Reading a minibinder interface, mutation by mutation

Target, a phosphopantetheine-binding protein from Nocardiopsis (possibly one domain of it): MFDKDDVRTRIVEFLGEIYPDRDDISITLRMTDLDSFGIVQLLLALEEHYDVAVLEEMSRFQGEGLEQFADFFSGIGVDTAPAATE

Starting binder, 91 residues: NEEEEEEAERLRRLFRKLKRKLKRIWNRYKDELEAEGLDFDDVFGDDDDELSVNVAQVKKLKKFLKKHLGDVGALFAEAIIEVMAKLKKAQ

The predicted pose of the binder on its target:
């Protein structure tokens, strides 16, 4: 559904806003490199920007990295069917 | 001062985002939430612009969210408490 490169860029942008004093923000971080408050803020920002319900789908995410999460997120709302791309 | 006001405004925006997300969850899980005795207005108050929360009710909500949405759901409830605590300090 969503463009993977756009999703990756948005994740890094949102994390930079959440952690303005951290200089290690990149798509190579793991979810465990974020504290609980940062994770919640990231998920909220993504849900509002893309208008999707990602929290309800998080139990299906099995990776640890933000890059893997971005790939997972870009597929939310599309069950591999290309019908939404008209 | 300006730094404290900017932080408070960021926290107020975050609180409103959390409340909006939980309103969507309330609509989706309405029957289950009512069975647990949880009411949205008891947690957040009647006024949509009000920055208030009942901590005891949020703790009940945390158990509900963990049951239905897993650990990430519980983190949302904890974030509500933390945002309100930070707003209280900024005022």
């Amino acid at each position: 559904m969503f463009d993977k490169d756009d999703v990756r860029t948005r994740i890094v942008e949102f994390l930079g806003e959440i952690y303005p004093d951290r200089d290690d923000i990149s798509i190579t971080l793991r979810m465990t490199d974020l504290d609980s408050f940062g994770i919640v803020q990231l998920l909220l920002a993504l849900e509002e920007h893309y208008d999707v319900a990602v929290l309800e789908e998080m139990s299906r995410f099995q990776g640890e990295g933000l890059e893997q999460f971005a790939d997972f997120f870009s597929g939310i709302g599309v069950d591999t069917a290309p019908a939404a791309t008209e | 001062n300006e730094e404290e006001e900017e932080e408070a405004e960021r926290l107020r925006r975050l609180f409103r985002k959390l409340k909006r997300k939980l309103k969507r969850i309330w609509n989706r899980y309405k029957d289950e939430l009512e069975a647990e005795g949880l009411d949205f207005d008891d947690v957040f108050g009647d006024d949509d612009d009000e920055l208030s929360v009942n901590v005891a009710q949020v703790k009940k909500l945390k158990k509900f969210l963990k049951k239905h949405l897993g650990d990430v759901g519980a983190l949302f409830a904890e974030a509500i408490i933390e945002v309100m605590a930070k707003l209280k300090k900024a005022q």

The site is a mostly helical face of the target. It offers hydrophobic side chains (F37, I39, V40, L43, L44, L55, M58), polar ones (S36, Q41, S59) and acidic ones (E47, E48, E56). The binder meets it with helices 1, 3 and 4.

Every structure and every effect on binding described here is computed, not measured. Each design mutates the incumbent, the best binder so far, and is compared with it. Mutations are always in the binder, and the residues they contact belong to the target.

1. Q: L14 in helix 1 lies against target F37 and Q41. In helix 4, A79 touches F37 and V40, and E82 touches F37. Would you expect L14N, A79G and E82D to loosen the binder's hold? A: Yes, the predicted hold loosens. N14 hydrogen-bonds to Q41 and D82 to S36, while G79 only grazes the target. The new bonds probably fail to repay the lost packing around F37, though no one mutation can be blamed.

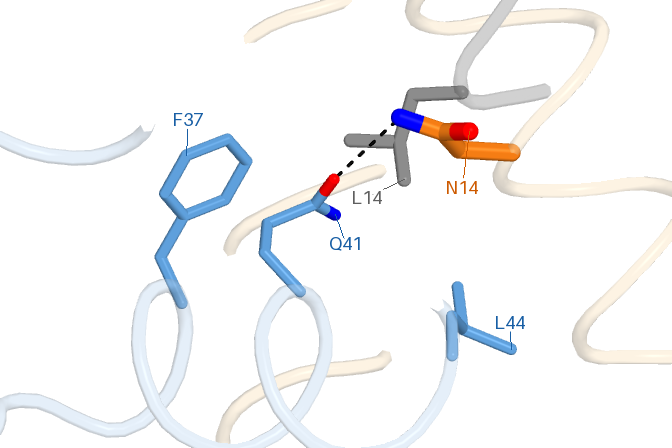
L14N beside target F37, Q41 and L44, with the old side chain gray, the new one orange and target residues blue. Here and below, any dashes link polar atoms that lie close in one sampled model; a bond that most other predictions lack is treated as absent in the text.

2. Q: In helix 1, K21 rests on target L44, E47 and L55 and forms salt bridges with E47 and E56. R24 has no lasting contact, and I25 brushes L55 and E56. Which way does binding move with K21E, R24Y and I25T? A: Predicted binding shows no clear shift. E21 brings a like charge near E47, Y24 stays free, and T25 skims L55. Binder R28 gains a salt bridge to E56, which may compensate.

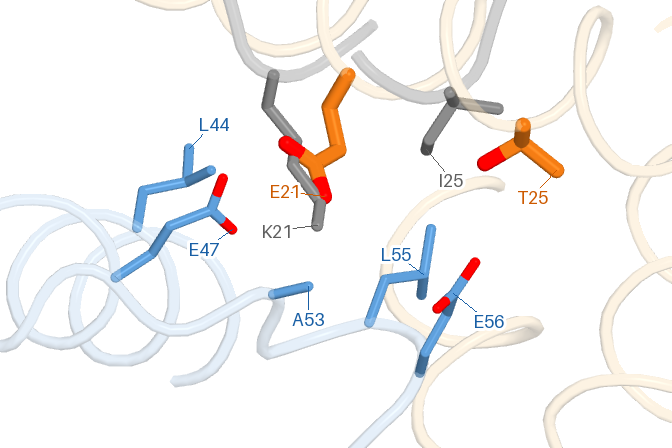
K21E and I25T near target L44, E47, L55 and E56.

3. Q: K21 pairs with target E47 and E56, R28 in helix 1 leans on E56, and E82 touches F37. If K21L, R28V and E82I were the only differences from the incumbent, would binding remain the same? A: Yes, much the same in the prediction. L21 retains only L55, V28 hardly reaches E56, and I82 sits against F37. Binder R24 now pairs with E56 and R10 hydrogen-bonds to Q41, so other basic residues may cover for the loss.

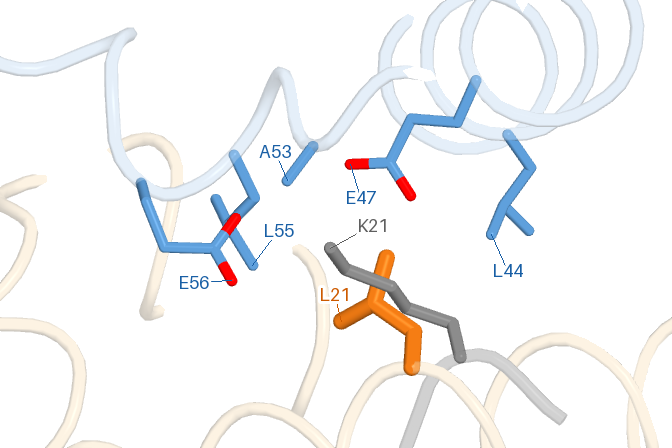
K21L with target L44, E47, L55 and E56.

4. Q: R24 is free of the target, L69 in helix 3 touches L55 and E56, and F76 in helix 4 spans V40, L43, L44 and L55. Would binding suffer with R24V, L69V and F76L? A: No, it is predicted to hold steady. V24 remains free, V69 just reaches L55 and E56, and L76 only grazes V40. The contacts do not explain why losing so much packing costs so little.

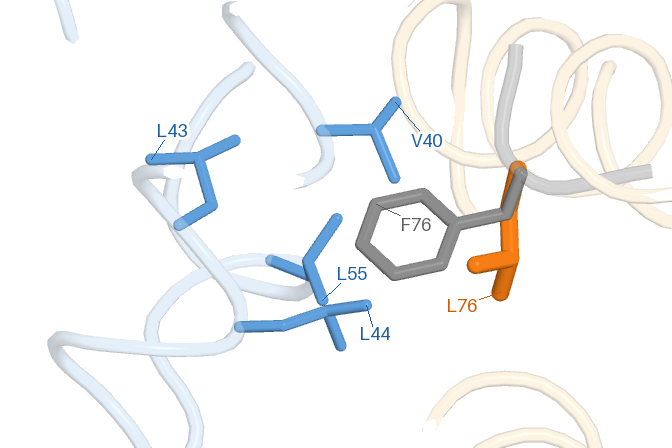
F76L among target V40, L43, L44 and L55.

5. Q: V72 in helix 4 rests on target L55 and M58. Would you expect V72A to loosen the hold? A: No, the modelled hold is essentially unchanged. A72 keeps M58 but gives up L55, and binder F76 loses L43. A small hydrophobic side chain seems sufficient here.

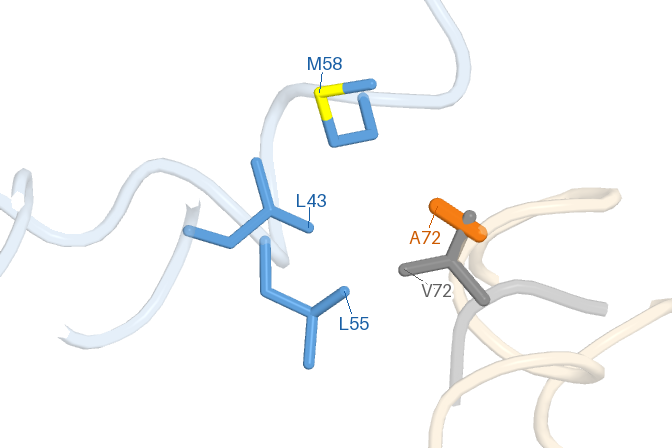
V72A beside target L43, L55 and M58.

6. Q: The F76 ring covers target V40, L43, L44 and L55. In which direction, if any, does F76M move binding? A: There is no clear predicted change. M76 contacts only L55, and binder L69 loses its own contact with that residue. Together with design 4, this suggests that the ring is dispensable, despite its many neighbours.

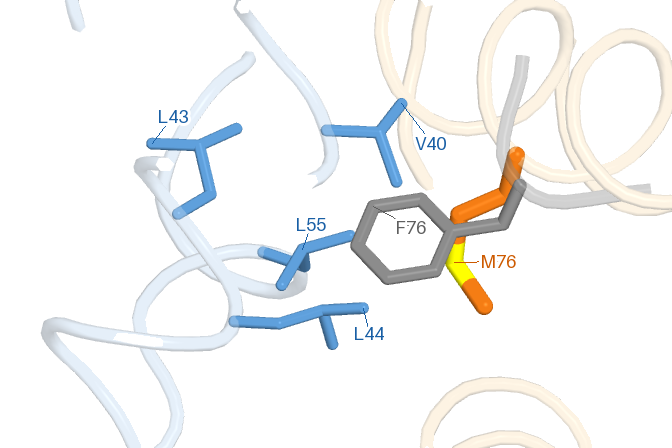
F76M facing target V40, L43, L44 and L55.

7. Q: K17 in helix 1 touches target E48, R28 touches E56, and L69 lies on L55 and E56. With only K17I, R28K and L69I changed, would binding remain the same? A: No, it is predicted to decrease. I17 meets L44 instead and K28 stays on E56, while I69 merely brushes L55, M58 and S59. Binder K21 and V72 both lose L55, and K21 loses its bridge to E56. Looser packing around L55 may contribute, although similar losses are tolerated in earlier designs.

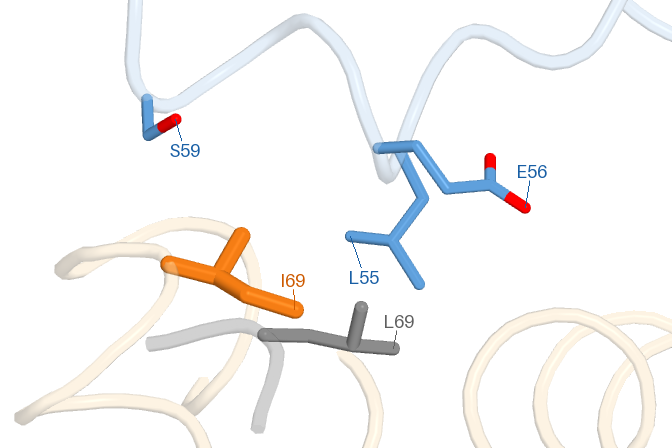
L69I near target L55, E56 and S59.

8. Q: R20 in helix 1 forms a salt bridge with target E48, I25 skims L55 and E56, and A90 in helix 4 has no regular partner. Would binding suffer with R20K, I25L and A90L? A: No, computed binding stays about level. L25 settles against E56, while K20 and L90 make no lasting contact. The bridge to E48 appears to contribute little, unless L25 offsets its loss.

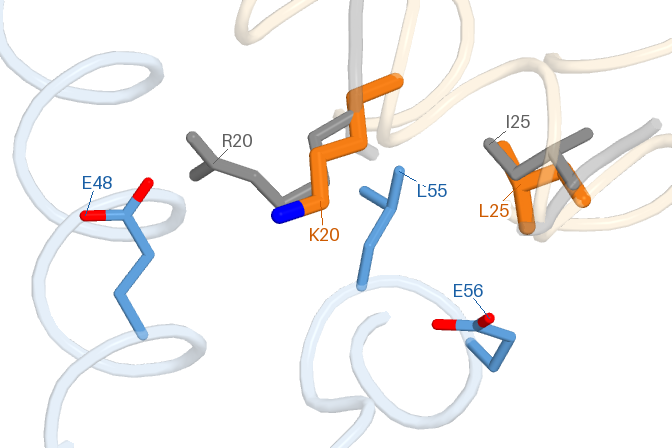
I25L and R20K with target E48, L55 and E56.

9. Q: I25 lies at the edge of target L55 and E56. In helix 4, L75 touches S36 and V83 touches F37. Would you expect I25E, L75Q and V83E to loosen the hold? A: Yes, the predicted hold loosens greatly. The binder has no reliable modelled placement, so new contacts cannot be read. An acid near E56 and another against the F37 ring are plausible causes, but neither is tested alone.

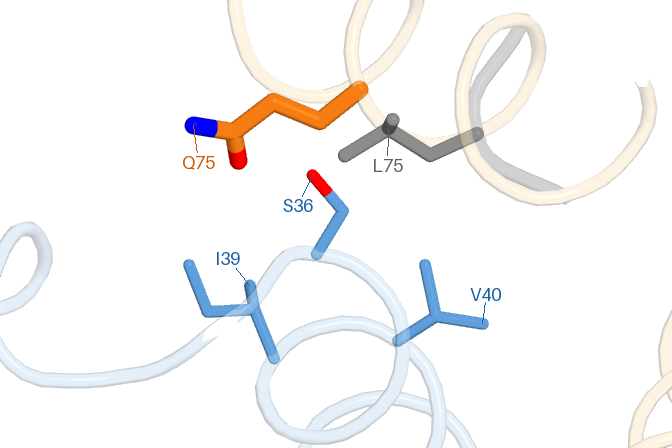
L75Q with target S36, I39 and V40.

10. Q: A79 presents its methyl group to target F37 and V40. Which way does binding move with A79V? A: Upward: predicted binding improves, and this design becomes the incumbent. V79 rests against S36 and V40. As the only mutation, it earns the credit. Its branched side chain probably fills space that alanine leaves open, which also fits the poor showing of the design containing A79G.

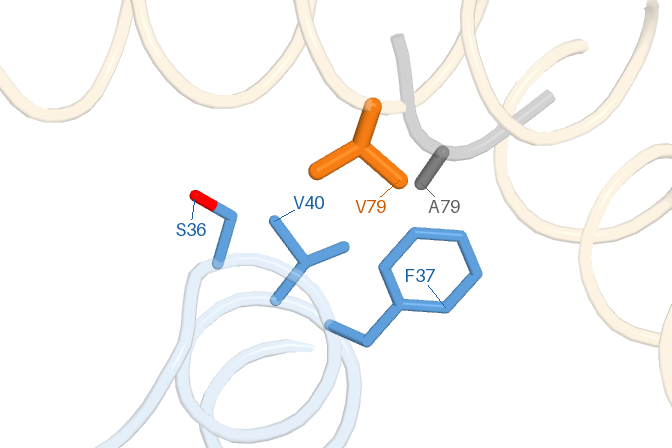
A79V beside target S36, F37 and V40.

11. Q: R28 leans on target E56. If R28K were the only difference from the incumbent, which now carries V79, would binding remain the same? A: Yes, it is predicted to remain about the same. K28 also leans on E56, so either long basic side chain seems to serve. Binder R20 loses its bridge to E48, again at no evident cost.

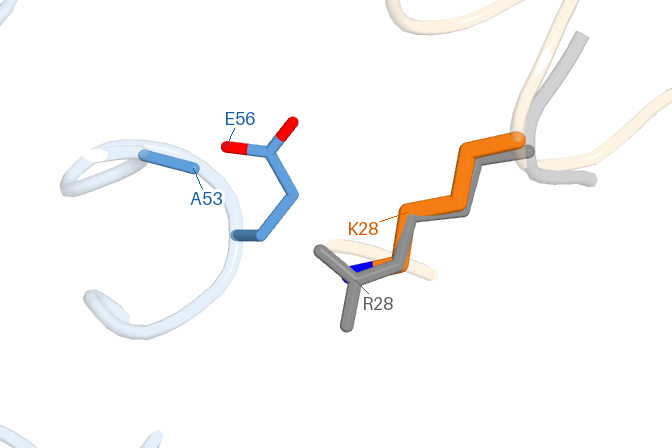
R28K near target A53 and E56.

12. Q: Binder E50 sits in a loop with no stable target contact. L75 now touches target S36, I39 and V40, and V83 touches F37. Would binding suffer with E50P, L75D and V83A? A: No, predicted binding improves, and all three mutations enter the incumbent. D75 hydrogen-bonds to S36 while lying against S36 and I39. A83 scarcely reaches F37, P50 stays clear, and binder I25 settles onto L55 and E56. A carboxylate suits the serine hydroxyl, and proline may stiffen the loop, but their shares cannot be separated.

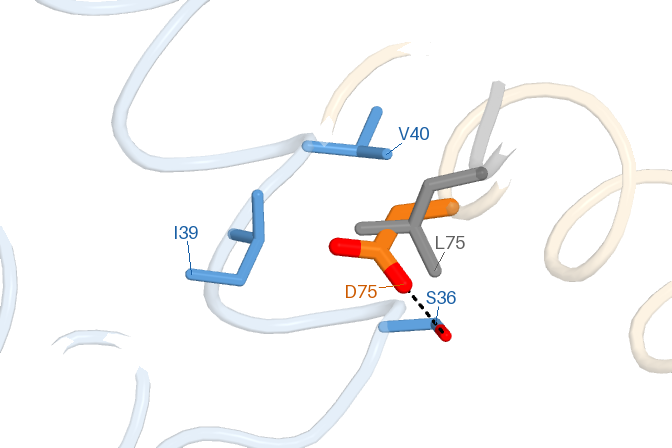
L75D with target S36, I39 and V40.

13. Q: In this incumbent, R28 only grazes target E56. Would you expect R28K to loosen the hold here? A: No, the computed hold hardly changes. K28 grazes E56 just as lightly, suggesting that this position is peripheral.

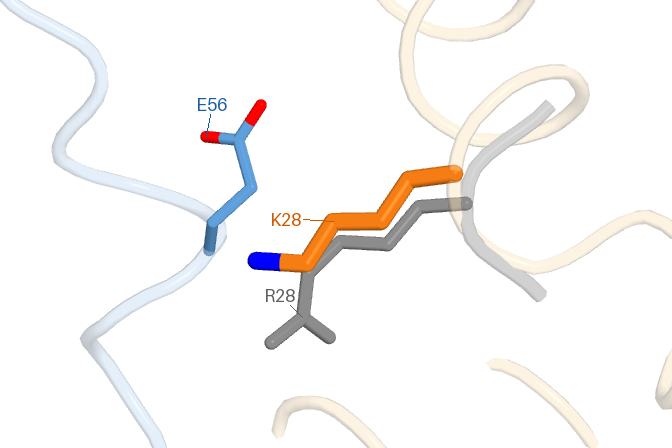
R28K next to target E56.

14. Q: N27 in helix 1 has no persistent contact with the target. In which direction, if any, does N27R move binding? A: The prediction shows no clear movement. R27 finds no partner either. An extra positive charge apparently offers little when it is out of reach of the target's acids.

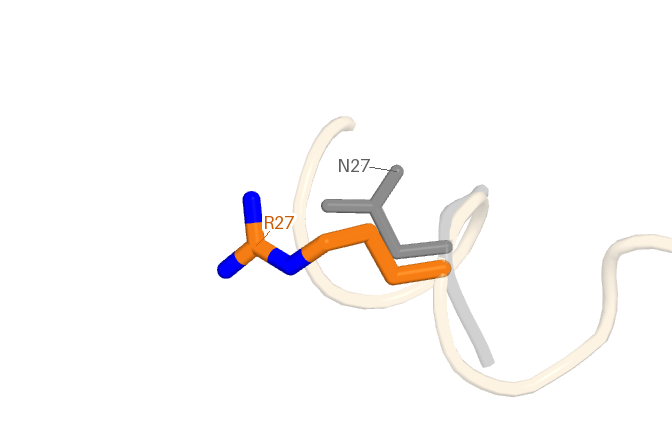
N27R, with no target residue close enough to be drawn.

15. Q: I25 and L69 both rest on target L55 and E56, and E78 in helix 4 touches S36. With only I25K, L69I and E78K changed, would binding remain the same? A: No, it is predicted to fall sharply. K25 keeps both contacts and bridges to E56, as does binder R28. I69 keeps only L55, and K78 still touches S36. Binder K21 loses L55 and its E56 bridge, as in design 7, which also contains L69I. That makes L69I a suspect, though the contacts do not account for so large a drop.

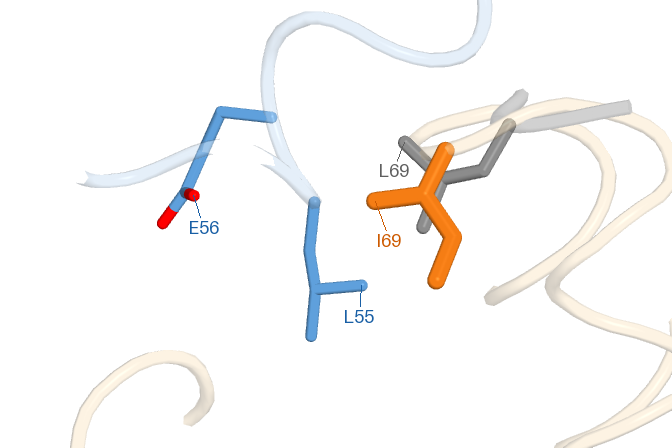
L69I against target L55 and E56.

16. Q: E2 and K23 in helix 1 make no regular target contact, while V72 now touches target I39, L43 and M58. Would binding suffer with E2A, K23R and V72A? A: No, it is predicted to improve, and this design becomes the incumbent. A72 retains only M58, and A2 and R23 stay off the target. The contacts give no explanation. V72A alone is neutral in design 5, so the gain may come from its new surroundings or from the other two mutations.

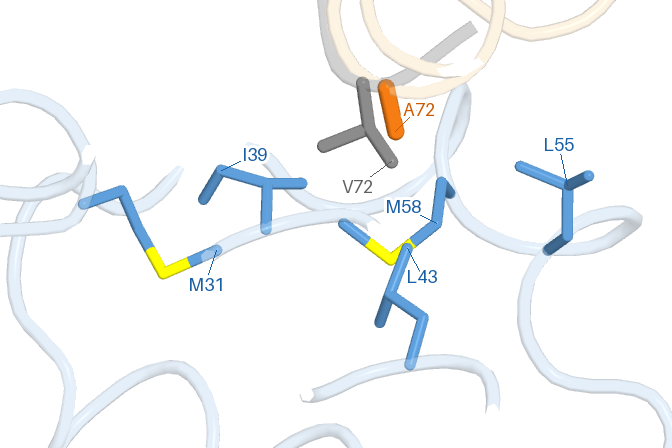
V72A among target I39, L43, L55 and M58.

17. Q: L14 lies against target F37 and Q41, while binder A8 in helix 1 and D49 in a loop have no lasting partners. Would you expect A8L, L14F and D49E to loosen the hold? A: Yes, the modelled hold loosens greatly. F14 keeps both neighbours, and L8 and E49 remain free. However, binder L11 loses F37, D75 loses I39, and F76 loses L44. The larger ring may wedge the surfaces apart, although its effect is not isolated.

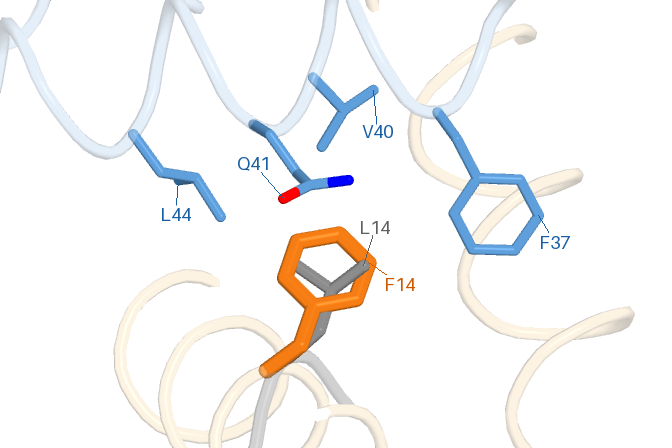
L14F beside target F37, V40, Q41 and L44.

The best binder overall is design 16, which carries E2A, K23R, E50P, V72A, L75D, A79V and V83A. It is predicted to bind far better than the start, with a confidently modelled interface.

Final sequence: NAEEEEEAERLRRLFRKLKRKLRRIWNRYKDELEAEGLDFDDVFGDDDDPLSVNVAQVKKLKKFLKKHLGDAGADFAEVIIEAMAKLKKAQ

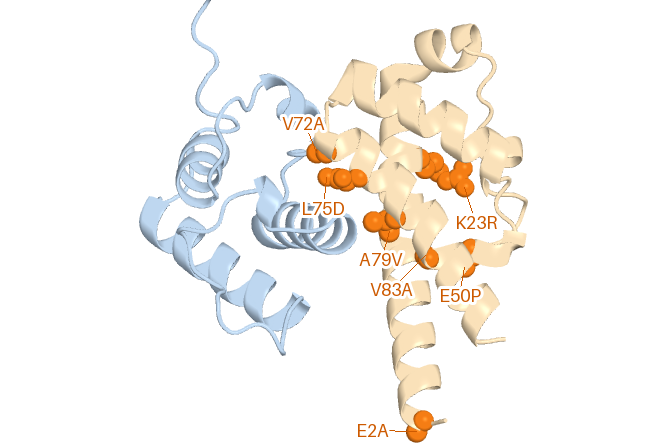
The whole final complex, with the target pale blue, the binder pale orange and side chains that differ from the start as orange spheres.

The predictions favor close, moderately sized hydrophobic packing around target F37 and V40. Valine at binder position 79 has the clearest support. Leucine is the safest choice at 14, since designs with asparagine or phenylalanine there fare worse. Binder L11, E82 and K86 complete the cover over F37. Beside it, target S36 accepts a hydrogen bond partner in D75, with E78 nearby.

Around target L55, E56 and M58, the predictions favor keeping I25 and L69, with alanine sufficient at 72. Binder F76 spans target V40, L44 and L55, but smaller hydrophobic residues are tolerated. K21 pairs with target E47 and E56, yet it can be replaced in designs where another basic residue reaches E56.

The changes to treat warily are a charge of either sign at 25, isoleucine at 69, glycine at 79 and an acid at 83. Each appears only alongside other mutations, so these warnings are inferences. Extra salt bridges or hydrogen bonds do not by themselves assure better predicted binding.